Client: The target is a C-type lysozyme inhibitor domain-containing protein from an unclassified Microcoleus: MKKKYIFLGVTLSFVSIAGSNATAQQLECFGRICVNPESVSFNQSRFPGAPSYEVREFYGTTEYNNGPVVSEMEVDCEERQFRTVRVKNGRRWRTSDPRWTLVGENDTESDLGNLVNYICEMPLDE

The starting binder is a nanobody: QVQLVESGGGLVQAGASLRLSCAASGSISDNFYNDFGWYRQAPGKQRELVAAISVGDGNTNYADSVKGRFTISRDRAKNMVYLQMNSLKPEDTAVYYCNFVGFINLNLYDSWGQGTQVTVSS

Co-folded model of the target and the binder:
């Protein structure tokens, strides 16, 4: 492992799934919820109760006392609401009950308010 | 809403034992994504995790400084969490806090008790 690899003119089928390298990534934490900022994308949600427009989807962890739990989460920046849609139990993903938590328009005081602000202020697609 | 009340602190001699209790009230689902922790904070130090127990599967974790001396346990029927502290040292002197992390009505809660003082004299 002596040199940088040159990728010019080579198309590789390696797909780095968002959140797959979470243990090596710098997470941004808002209380117990930590976000992998490289995992944030803008997608039509596939989970129940989704709006007709795209939301921000991302991976991160919920920081329990007994250790982190990998989570898939969504933020709806139009209605300013947050939810967890899946959590990882060992090797298996488990769908959470995906009800939304509303966040105040200018909430800069709570951990969840700061999370939503961070996600919604993140530049995506220039 | 989960409310937590600690008890069982006090002044003891080095080598003694104490058992701390944490009474939890409120609705708690038994699943892997709820847990309890005992933390401690000595004067001039940061609060540190001492022991943790998962509600769903009962898995435990301990700080290296207390392994083999402290045991966390839960009485599910009484909604109590305990910290059995054996072979106490002066370095264990701190305020001990019970903590719950978990979901209530799909909202994540991070609830703390008021703390109980443990003082270990040499």
């Amino acid at each position: 492992m002596k040199k940088k690899y040159i990728f010019l003119g080579v198309t590789l089928s390696f797909v780095s799934i968002a959140g797959s390298n979470a243990t090596a990534q710098q997470l941004e934490c808002f209380g117990r919820i930590c976000v992998n900022p490289e995992s944030v994308s803008f997608n039509q949600s596939r989970f129940p109760g989704a709006p007709s427009y795209e939301v921000r989807e991302f991976y991160g962890t919920t920081e329990y006392n007994n250790g982190p739990v990998v989570s898939e989460m969504e933020v709806d920046c139009e209605e300013r609401q947050f939810r967890t849609v899946r959590v990882k139990n060992g090797r298996r993903w488990r769908t959470s009950d995906p009800r939304w938590t509303l966040v105040g328009e200018n909430d800069t005081e709570s951990d969840l308010g700061n999370l939503v602000n961070y996600i919604c202020e993140m530049p995506l697609d220039e | 809403q989960v409310q937590l009340v600690e008890s069982g602190g006090g002044l003891v001699q080095a080598g003694a034992s104490l058992r701390l209790s944490c009474a939890a009230s409120g609705s708690i689902s038994d699943n892997f994504y709820n847990d309890f922790g005992w933390y401690r904070q000595a004067p001039g130090k940061q609060r540190e995790l001492v022991a943790a127990i998962s509600v769903g599967d009962g898995n435990t974790n301990y700080a290296d400084s207390v392994k083999g001396r402290f045991t966390i346990s839960r009485d599910r029927a009484k909604n109590m969490v305990y910290l059995q502290m054996n072979s106490l040292k002066p370095e264990d002197t701190a305020v001990y806090y019970c903590n719950f992390v978990g979901f209530i009505n799909l909202n994540l809660y991070d609830s703390w008790g008021q703390g109980t003082q443990v003082t270990v004299s040499s």

How does it sit?

Consultant: With each chain numbered sequentially, not by an antibody scheme, binder D35, Y39, S54, N59 and N99 hydrogen-bond to a target loop at N65 and N66. Binder Y33 lies against target Y64, V69, V87 and R94, and binder D110 pairs with target R32. All structures, gains and losses here are computed estimates, not measurements.

Client: The first round changes F to L at position 103 in CDR3, where the phenylalanine grazes target Y64 and T84. What's the likely effect?

Consultant: A predicted gain in binding, making this the running best. Leucine brushes target Y64 and V87, while binder F32 leaves target N89. These light contacts don't explain the gain.

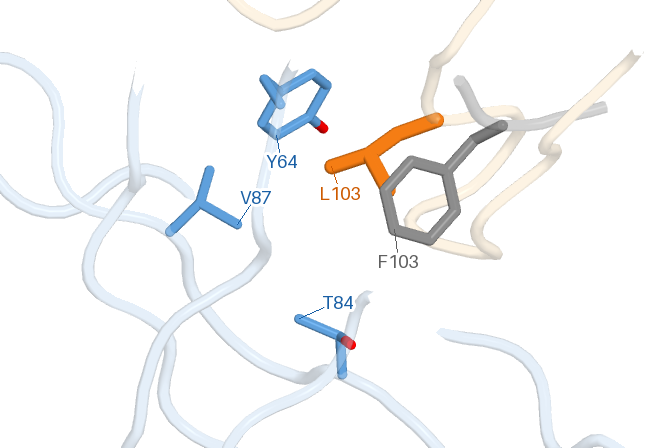
F to L at position 103, with the old side chain gray, the new one orange, and target Y64, T84 and V87 blue. Throughout, dashed lines are the polar contacts of just the one model drawn; only those that persist from model to model count as bonds in the text.

Client: Next is F to L at position 36 in CDR1, which skims target N65. True or false: this variant binds less tightly than the running best?

Consultant: True, as modelled. Leucine skims N65 too, so the cost may lie in the nanobody's own packing.

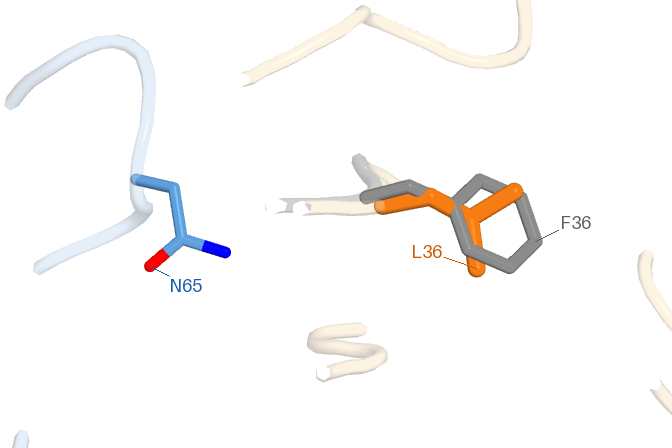
F to L at position 36, beside target N65.

Client: In CDR3, N107 now lightly touches target R99 and T101. Is N to Y at position 107 a gain-of-affinity mutation?

Consultant: No, predicted affinity falls. Tyrosine rests on target T101 and binder L106 gains target T95 and S96, so the contacts leave the loss unexplained.

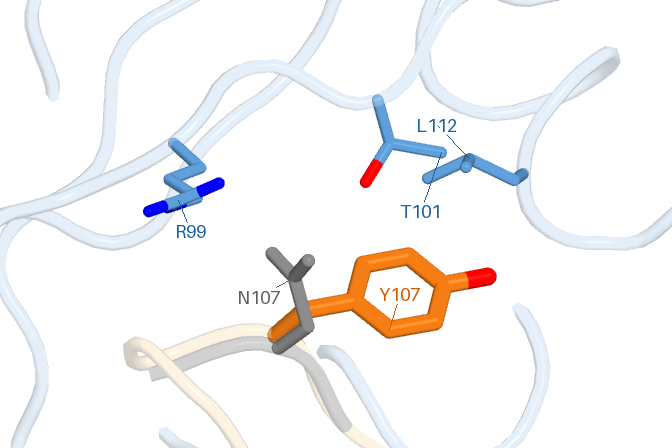
N to Y at position 107, with target R99, T101 and L112.

Client: In CDR3, L108 lies against target R32, I33 and T62. In which direction does L to I at position 108 push binding?

Consultant: Downward, by prediction. Isoleucine keeps those partners and adds target Y64, while binder N107 gains hydrogen bonds. Its branch near the backbone may fit awkwardly despite the added contacts.

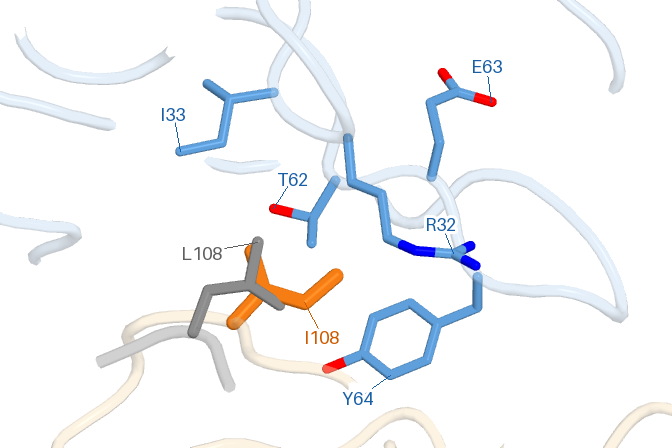
L to I at position 108, with target R32, I33, T62 and Y64.

Client: What should I expect from D to F at position 110, the CDR3 residue salt-bridged to target R32?

Consultant: A large predicted loss, with no reliable placement of the binder. Phenylalanine cannot supply the negative charge that pairs with arginine, which is the likely cause.

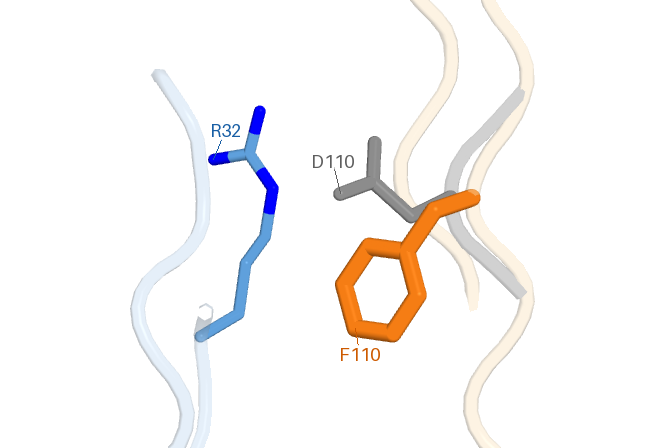
D to F at position 110, laid onto the earlier pose beside target R32.

Client: Binder L103 brushes target Y64 and V87. True or false: L to I at position 103 weakens binding?

Consultant: True, and the computed drop is large. Isoleucine grazes only Y64, and binder L106 trades target T84 and V85 for D97. The different branching may reshape CDR3.

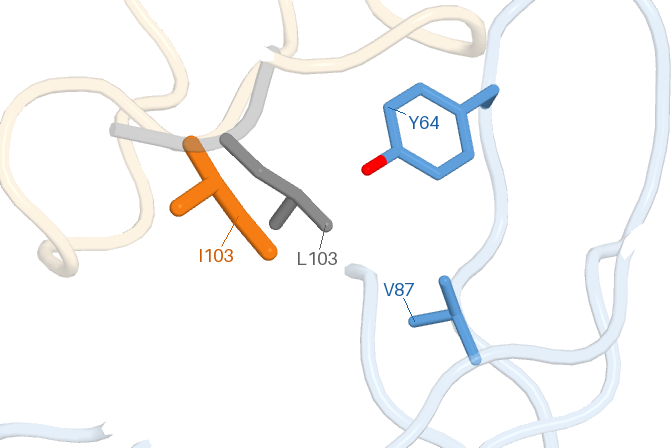
L to I at position 103, with target Y64 and V87.

Client: This round combines Y to F at position 33, D to S at position 35 and A to T at position 52. In CDR1, Y33 contacts target Y64, V69 and V87 through N89, and D35 hydrogen-bonds to target N65 and N66, which CDR2's A52 also touches. Does affinity improve?

Consultant: No, predicted affinity falls sharply, and no dependable pose emerges. Losing the aspartate's hydrogen bonds is a plausible cause, but the mutations aren't separated.

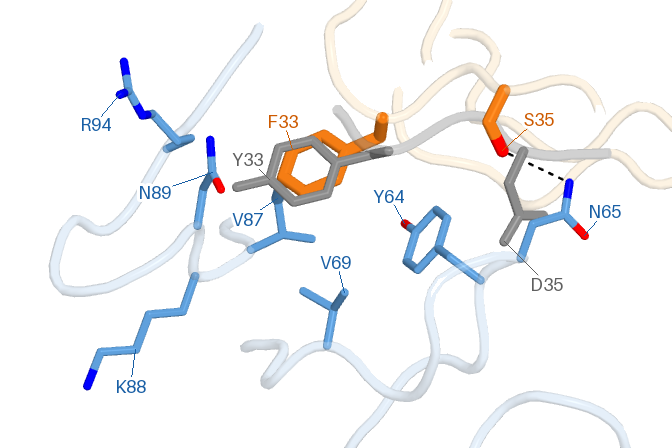
Y to F at position 33 and D to S at position 35, with target residues including Y64, N65 and V87.

Client: Now F to L at position 36, S to G at position 54 and N to G at position 105. Binder F36 skims target N65, CDR2's S54 hydrogen-bonds to target N66, and CDR3's N105 grazes target D97 through R99. Which way does binding move?

Consultant: Far downward in the prediction, leaving the pose uncertain. The mutation at 36 is unfavorable alone, and the glycines may also loosen their loops.

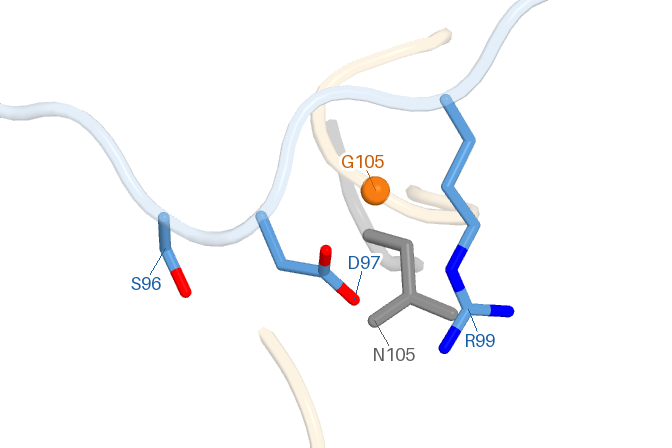
N to G at position 105, with target S96, D97 and R99.

Client: In CDR3, binder N99 hydrogen-bonds to target R32 and N65. What's the likely effect of N to P at position 99?

Consultant: A large predicted loss, without a trustworthy pose. Proline's side chain cannot make those bonds, and its ring may distort the backbone.

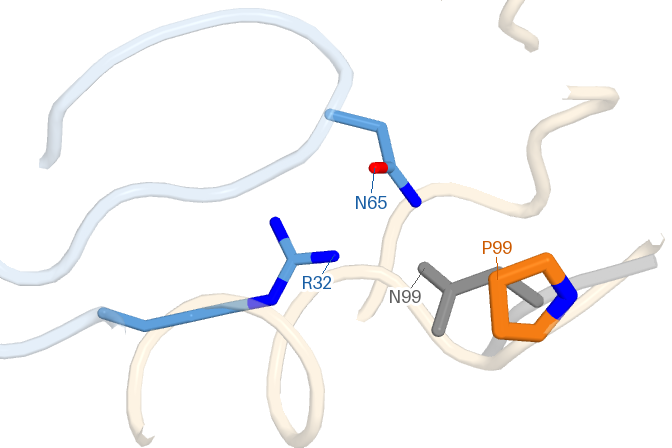
N to P at position 99, laid onto the earlier pose with target R32 and N65.

Client: Consider F to I at position 36, N to F at position 59 and V to I at position 101. Binder F36 skims target N65, the backbone of CDR2's N59 bonds to target N66, and CDR3's V101 meets target R32 and Y64. True or false: binding weakens?

Consultant: True, it is expected to weaken greatly, and no convincing complex forms. Extra bulk at 59 or 101 could crowd the interface, though no single mutation can be blamed.

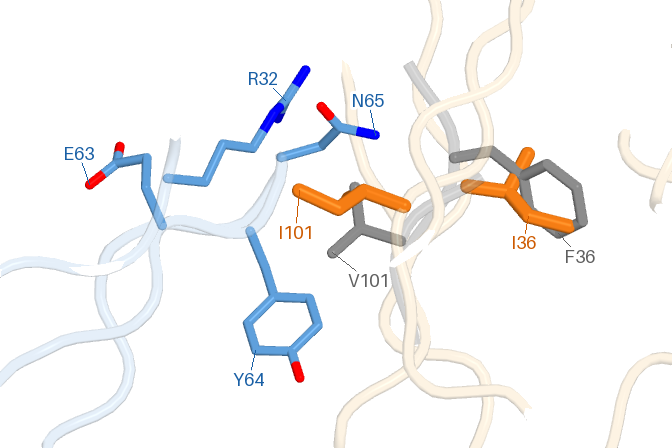
V to I at position 101 and F to I at position 36, with target R32, E63, Y64 and N65.

Client: Binder D35 sits against target Y64 and hydrogen-bonds to N65 and the backbone of N65 and N66. Is D to E at position 35 a gain-of-affinity mutation?

Consultant: No, it greatly reduces predicted affinity. Glutamate keeps the backbone bonds but switches from the side chain of N65 to that of N66, while binder A52 and S54 lose N66. The charge is unchanged, so extra length probably upsets the network.

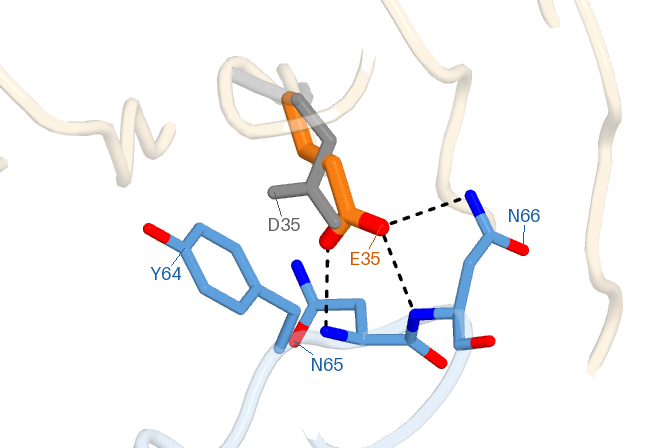
D to E at position 35, with target Y64, N65 and N66.

Client: Binder Y33 nestles among target Y64, V69, V87 and N89, bonding to Y64 and the backbone of K88 and N89. Where does Y to V at position 33 push binding?

Consultant: Downward, as modelled. Valine keeps only the packing with Y64 and V69, apparently giving up the rest without compensation.

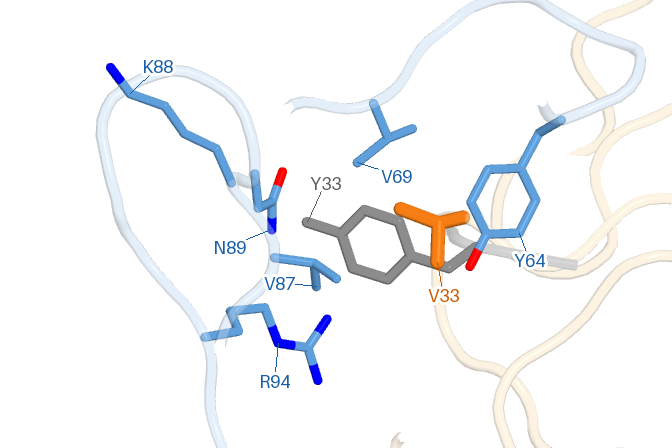
Y to V at position 33, with target residues including Y64, V69, V87 and N89.

Client: What about Y to P at position 33, S to K at position 54 and N to R at position 107? Y33 has those same contacts, S54 bonds to target N66, and N107 grazes target R99 and T101.

Consultant: A predicted gain, and this becomes the running best. Proline fits against target Y64, V69, V87 and N89, lysine leans on N66, and arginine hydrogen-bonds to T101 and the backbone of W100. Binder N31 gains a bond to target N89, and binder D35 and N61 gain bonds to N66 as N59 loses its own. These may offset the lost tyrosine bonds, but credit belongs to the set.

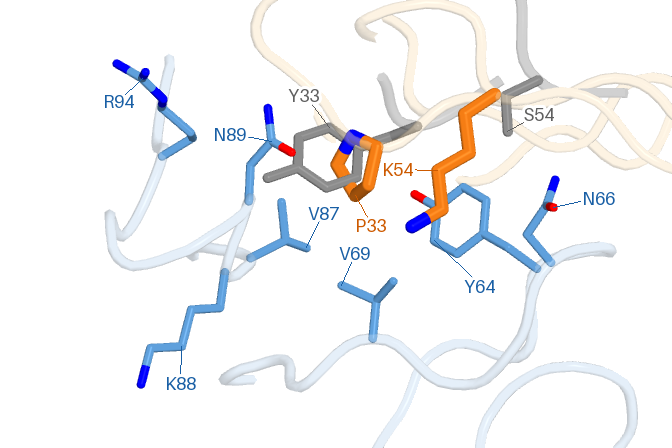
Y to P at position 33 and S to K at position 54, with target residues including Y64, N66, V87 and N89.

Client: Binder L103 now rests on target V87. True or false: L to F at position 103 loosens binding?

Consultant: False; it is predicted to bind more tightly and becomes the running best. Phenylalanine reaches target V87 and S96, and binder F32 gains target T95 and S96, although binder L106 loses some packing. This reverses the first round, suggesting that the preference here depends on the surrounding residues.

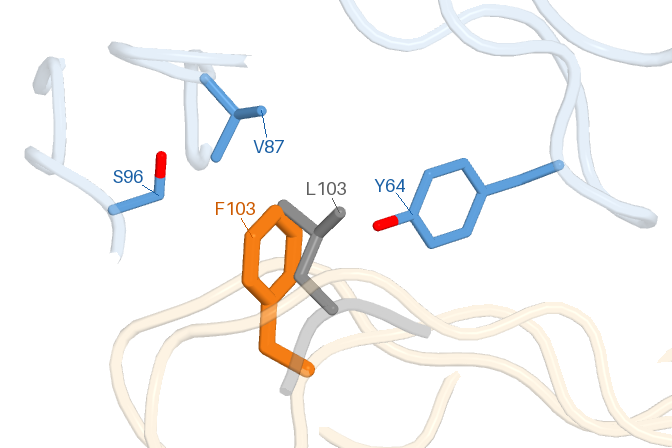
L to F at position 103, with target Y64, V87 and S96.

Client: Binder V101 lies against target R32 and Y64. Does V to D at position 101 raise affinity?

Consultant: No, computed affinity drops steeply, with no credible pose. Despite the nearby arginine, burying a charge beside Y64 probably costs too much.

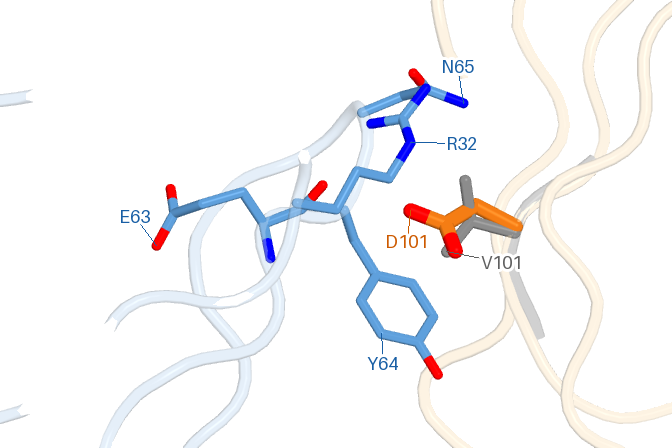
V to D at position 101, laid onto the earlier pose with target R32, E63, Y64 and N65.

Client: Which design is best overall?

Consultant: The one carrying P33, K54 and R107, with F103 restored, which is predicted to bind far better than the start: QVQLVESGGGLVQAGASLRLSCAASGSISDNFPNDFGWYRQAPGKQRELVAAIKVGDGNTNYADSVKGRFTISRDRAKNMVYLQMNSLKPEDTAVYYCNFVGFINLRLYDSWGQGTQVTVSS

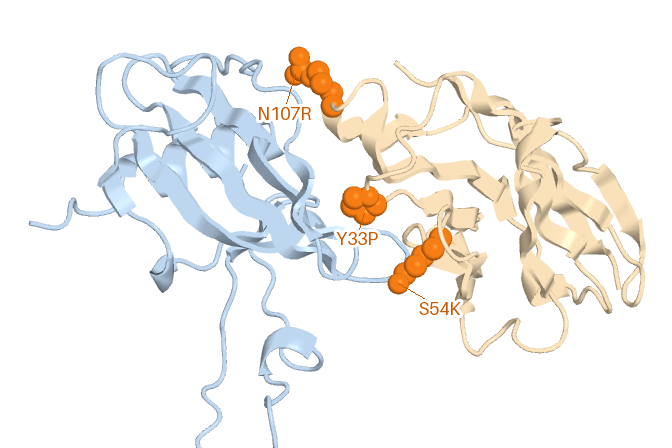
The final complex, with the target pale blue, the binder pale orange, and side chains that differ from the start as orange spheres.

Client: So what does this target want from a binder?

Consultant: The predictions favor precise polar partners for target N65, N66 and R32: a short aspartate at binder position 35, asparagine at 99 and a negative charge at 110. Nearby, they favor nonpolar valine at 101 and leucine at 108, with phenylalanine kept at 36. Binder P33, K54 and R107 are favored together, and in their company phenylalanine at 103 suits target V87 and S96.

They disfavor lengthening binder residue 35, replacing the salt bridge at 110 with an aromatic ring, and placing proline at 99 or aspartate at 101. Valine at 33, tyrosine at 107 and isoleucine at 103 or 108 also fare worse, some despite added contacts.